The target is a DUF1488 family protein from an unclassified Burkholderia.

Target sequence: MDRSSLVWAGVPHSSDGVVFQIQVGRGLQRFHIPRSILERAFDLERLASDARQIECFYEHLAPILAVARKARSIAKADTVSLKVADFVRTGSAWTGQDSWVVTR

Starting nanobody (both chains numbered sequentially): QVQLVESGGGLVQAGGSLRLSCAASGFTFSSAVMHWYRQAPGKEREWVAAIIIISGSTHYADSVKGRFTISRDNAKNTVYLQMNSLKPEDTAVYYCNVQKDIRSLSGDGYWGQGTQVTVSA

All structures and outcomes here were computed, and none was checked by experiment.

## Variant 1: S55P/R103E

The predicted effect of S55P/R103E was negative, and no reliable pose emerged. In the parent, Ser55 in CDR2 hydrogen-bonded to target Glu55, while Arg103 in CDR3 contacted target His13 and formed a salt bridge with Asp50. Proline lacks the hydroxyl and glutamate may repel Asp50, so either mutation could have been responsible.

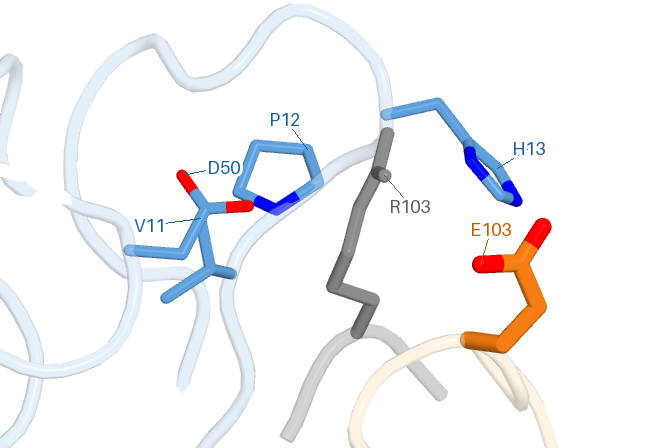
R103E, overlaid on the parent's pose near target His13 and Asp50, with the old side chain gray, the new one orange and target residues blue. Only one of the repeated predictions is pictured each time, with dashes for its possible hydrogen bonds; the text counts only contacts that most of the models share.

## Variant 2: V33I/I52M

Computed binding went up with V33I/I52M. In CDR2, Met52 kept isoleucine's contacts with target Ile54 and Glu55 and also reached Ala51. Position 33 in CDR1 traded a glancing contact with target Tyr58 for one with Ile54. Longer nonpolar side chains may fit this helix better, although their contributions were not separated. This variant became the parent.

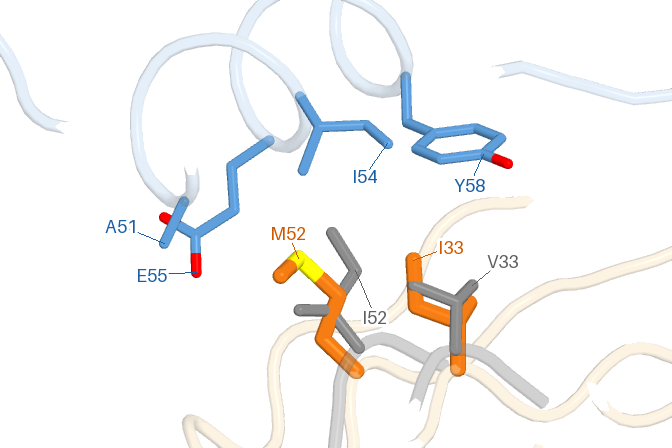
V33I/I52M beside target Ala51, Ile54, Glu55 and Tyr58.

## Variant 3: I102Y

I102Y, in CDR3, lowered computed binding. Tyrosine preserved the backbone hydrogen bond with target Val11 and the contact with Asp50, but lay against Ala51 instead of Ile54. Its polar-tipped ring may have suited this partly nonpolar surface less well than isoleucine.

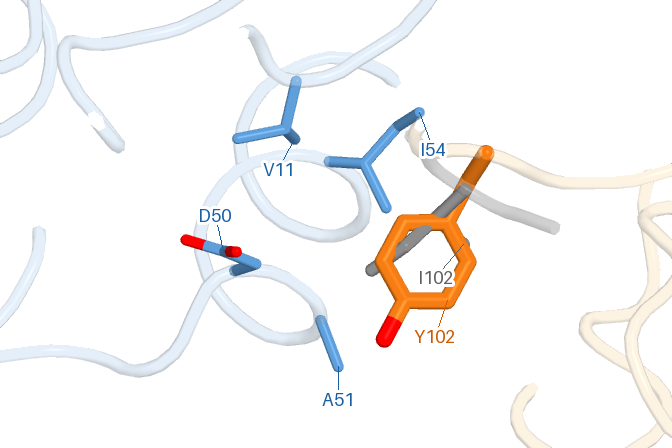
I102Y with target Val11, Asp50, Ala51 and Ile54.

## Variant 4: H59N/L105Y

H59N/L105Y had a strongly negative predicted effect, leaving the complex without a dependable pose. The parent's His59 in CDR2 had rested against target Tyr58 and Glu59, and Leu105 in CDR3 against target Trp8, Gly10, Pro12 and Val19. Two separate patches changed together, so this variant alone could not show which mattered.

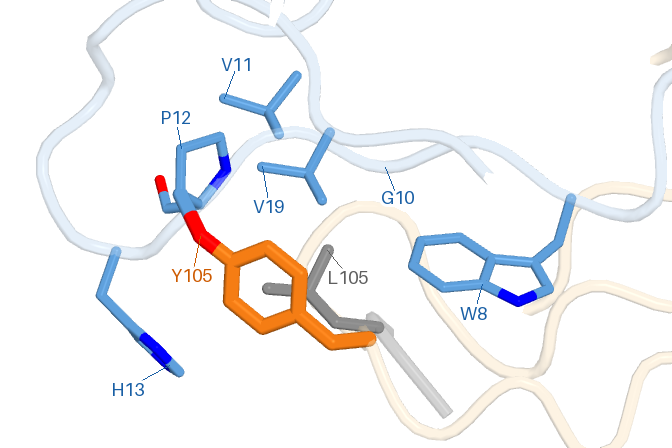
L105Y among target Trp8, Gly10, Pro12 and Val19.

## Variant 5: I102G

With I102G, computed binding fell sharply and the nanobody could not be placed with confidence. Glycine could in principle still form the backbone bond to target Val11, but has no side chain to cover Asp50 and Ile54. Lost packing and a looser CDR3 were plausible causes.

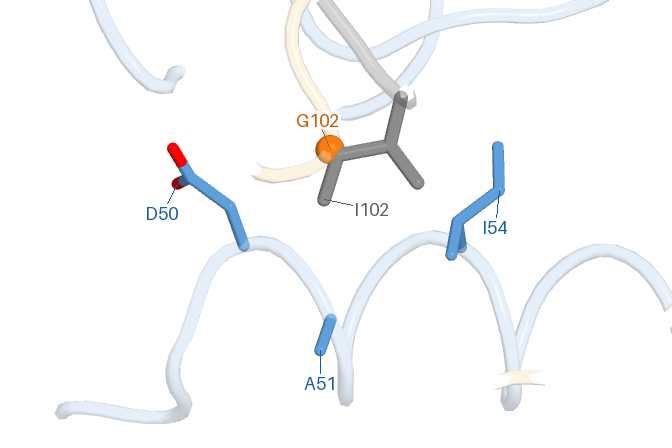
I102G opposite target Asp50, Ala51 and Ile54.

## Variant 6: H59K

The predicted effect of H59K was strongly negative, again with no trustworthy pose. Lysine might seem a natural partner for target Glu59, but a flexible charged chain probably could not replace the flat histidine ring against target Tyr58.

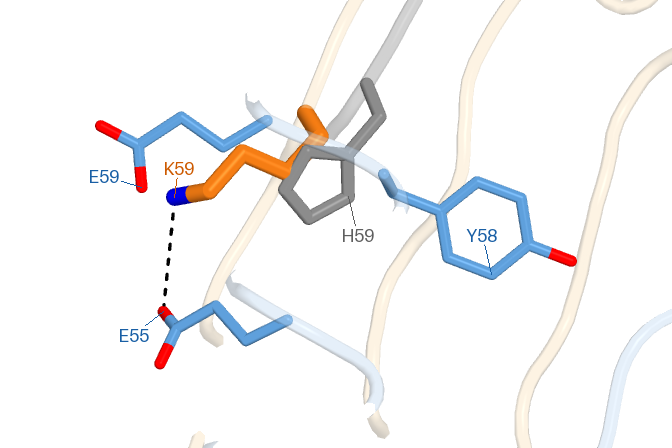
H59K near target Glu55, Tyr58 and Glu59.

## Variant 7: S55Y/S57I

S55Y/S57I drove computed binding far down and gave no convincing arrangement of the complex. Both CDR2 serines had hydrogen-bonded to target Glu55. Replacing two small hydroxyl groups with bulky side chains may have crowded the carboxylate and deprived it of partners.

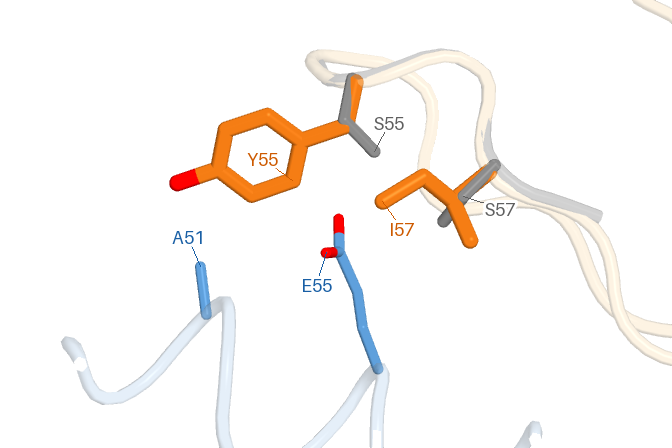
S55Y/S57I, overlaid on the parent's pose beside target Ala51 and Glu55.

## Variant 8: G107P

G107P had a positive predicted effect. Glycine in CDR3 had only grazed target Trp8, whereas proline packed against it. Elsewhere, the nanobody's Trp47 gained contact with target Leu6 and Arg103 with His13, while His35 left target Tyr58. Proline probably supplied a nonpolar surface for the indole and may also have stiffened the loop. The mutation was carried forward.

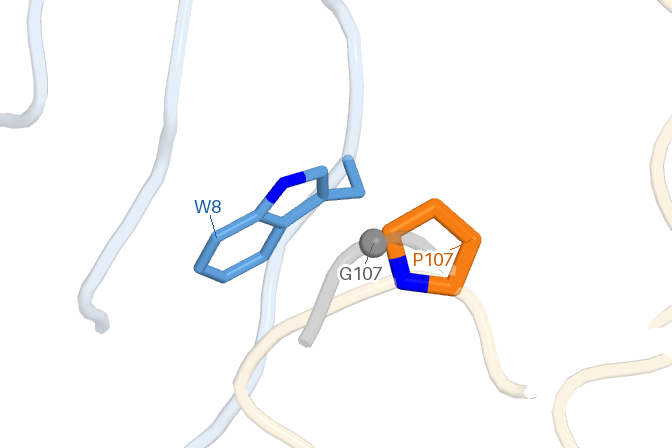
G107P next to target Trp8.

## Variant 9: H59N

Computed binding dropped steeply with H59N alone. Asparagine still touched target Tyr58 and Glu59, although the nanobody's Met52 lost Tyr58 and Arg103 lost target His13. These shifts did not readily explain so large a drop. Taken with the lysine result, it suggested that the histidine ring itself mattered.

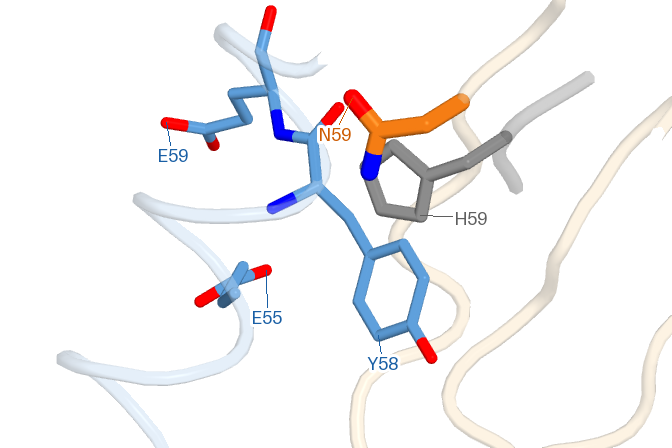
H59N facing target Glu55, Tyr58 and Glu59.

## Variant 10: I33L

For I33L, the predicted effect was negative. Leucine touched target Tyr58 as well as Ile54, but the nanobody's Met52 lost both residues, and Ser57 lost its hydrogen bond to target Glu55. Despite new contacts elsewhere, the differently branched isomer may have displaced CDR2 from a better fit.

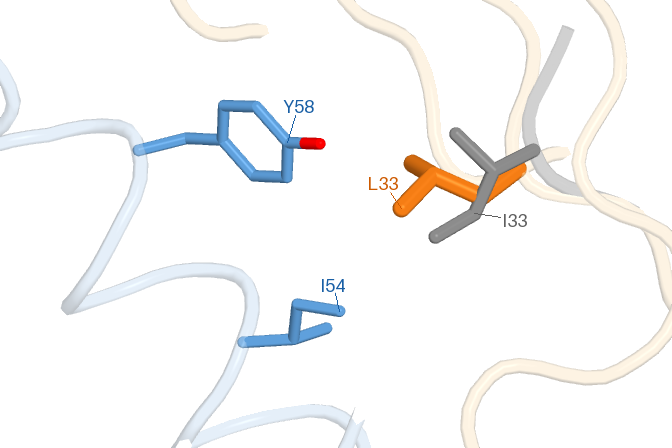
I33L alongside target Ile54 and Tyr58.

## Variant 11: I53S

I53S raised computed binding. Neither residue at this CDR2 position made lasting contact with the target. The nanobody's Leu105 gained target Val19, while Ile33 and Met52 lost target Ile54, so the contacts offered no clear explanation. An indirect effect on loop shape was possible. This variant became the parent.

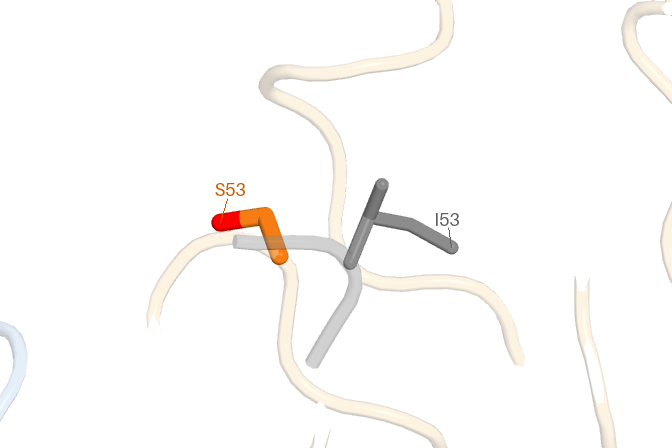
I53S, with no target residue close enough to be drawn.

## Variant 12: S55R/S106T

S55R/S106T left computed binding about level. Arg55 gave up serine's hydrogen bond to target Glu55 and sat near the like charge of target Arg52. In CDR3, Thr106 kept the backbone hydrogen bond to target Trp8, and the nanobody's Asn97 and Leu105 gained contacts with Trp8 and Pro12, respectively. Gains may have offset losses, and the parent was retained.

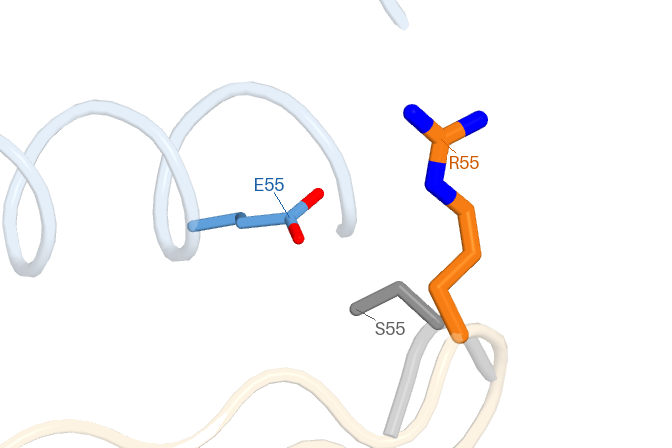
S55R close to target Glu55.

## Variant 13: R103K

The predicted effect of R103K was essentially neutral. Lysine lost arginine's salt bridge to target Asp50 and its packing against His13, only brushing Val11 and Pro12. The salt bridge therefore seemed dispensable, at least with the positive charge preserved. Arg103 stayed in the parent.

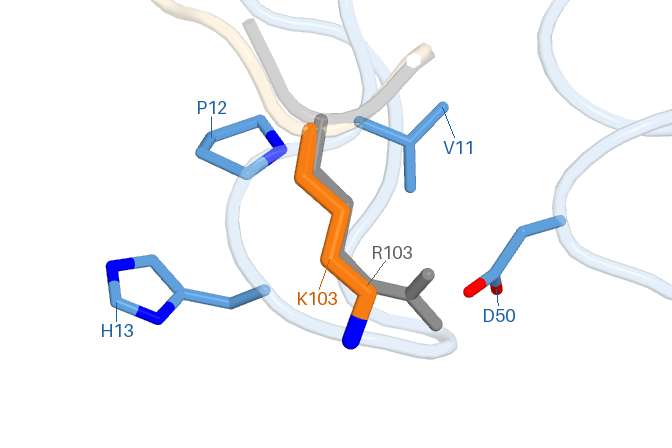
R103K amid target Val11, Pro12, His13 and Asp50.

## Variant 14: S57T/S104N

Computed binding went down markedly with S57T/S104N. Ser57 had hydrogen-bonded to target Glu55, and Ser104 in CDR3 had made a backbone hydrogen bond to target Trp8. Neither replacement held a steady contact, and the nanobody's Gln99 also lost Trp8. One or both sites may have had little room for anything larger than serine.

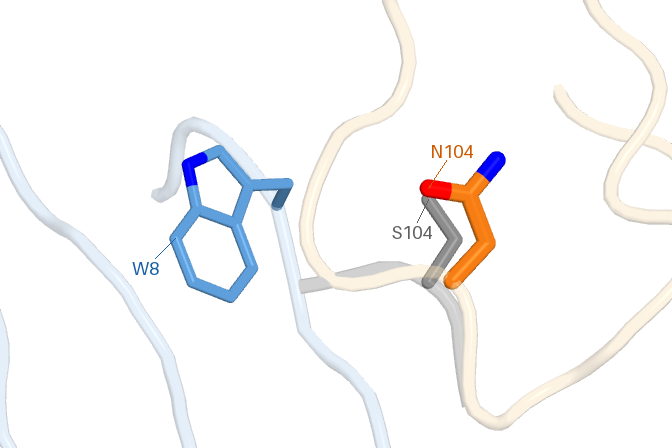
S104N near target Trp8.

## Variant 15: I102F/L105Y

I102F/L105Y made little difference to computed binding, and the parent was kept. Phe102 preserved the backbone bond with target Val11 and packed against Ala51 and Ile54 instead of Asp50. Tyr105 kept target Val19 and exchanged Gly10 for Pro12. Both rings were thus tolerated together, suggesting that H59N accounted for much of the loss in variant 4, and that bulk alone did not explain I102Y.

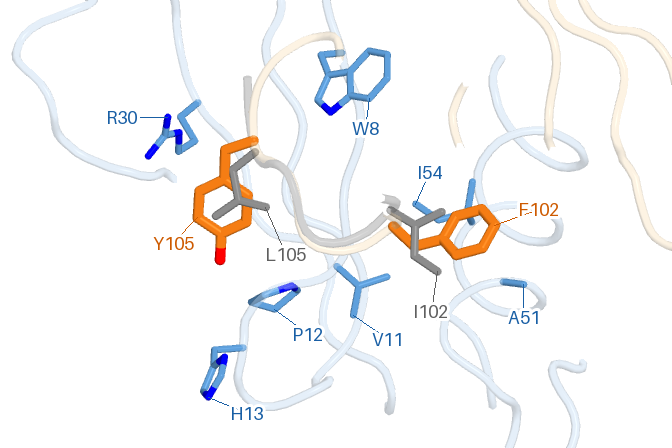
I102F/L105Y with target Val11, Pro12, Ala51 and Ile54 among the surrounding residues.

## Variant 16: H35Y

H35Y, in CDR1, had a large negative predicted effect. Histidine had packed against target Trp8, whereas tyrosine contacted target Tyr58. New hydrogen bonds formed elsewhere, but the nanobody's Gln99 and Ser104 lost Trp8, and Ser57 lost its bond to target Glu55. The larger ring probably disturbed the fit around Trp8.

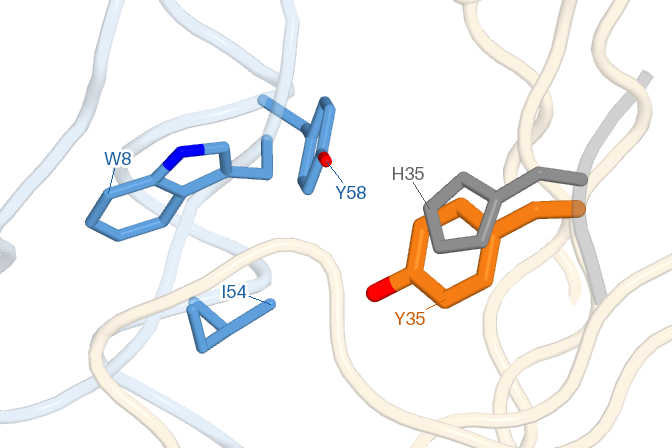
H35Y with target Trp8, Ile54 and Tyr58.

## What the predictions favor

The best design was variant 11, carrying V33I/I52M/I53S/G107P. Its computed binding was far above that of the starting nanobody, and its interface was modelled with moderate confidence.

Final sequence: QVQLVESGGGLVQAGGSLRLSCAASGFTFSSAIMHWYRQAPGKEREWVAAIMSISGSTHYADSVKGRFTISRDNAKNTVYLQMNSLKPEDTAVYYCNVQKDIRSLSPDGYWGQGTQVTVSA

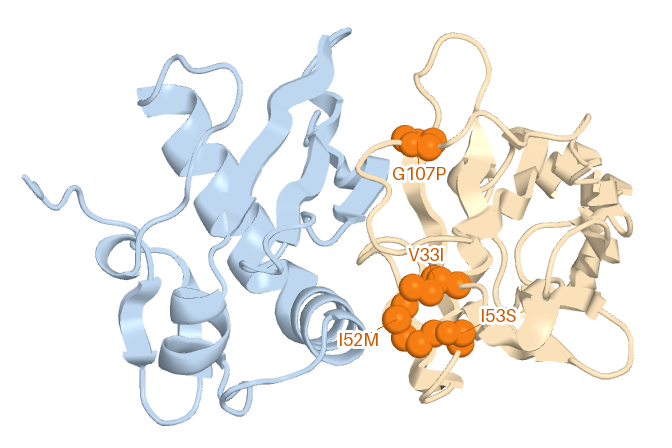
The final complex, with the target pale blue, the nanobody pale orange and the side chains that differ from the start as orange spheres.

Along the target's strand around Trp8, the predictions favored nanobody His35 and Pro107 against the indole, together with Gln99. Hydrogen bonds ran from Tyr37, Gln99 and Ile102 to the backbone of target Val7, Ala9 and Val11, and from Ser104 and Ser106 to Trp8. Position 102 suited a substantial nonpolar side chain, and position 105 accommodated leucine or, alongside Phe102, tyrosine.

Along the target's helix, they favored His59 and Met52 against Tyr58, supported by the unmutated framework residue Trp47, with Ile33 nearby and small hydroxyl side chains, particularly Ser57, facing target Glu55. Serine was preferred to isoleucine at the noncontacting position 53, and either arginine or lysine served at 103.

The changes to avoid, by these predictions, were asparagine or lysine at 59, tyrosine at 35, leucine at 33, and glycine or tyrosine at 102. S55P/R103E, S55Y/S57I and S57T/S104N were also disfavored, although only as pairs.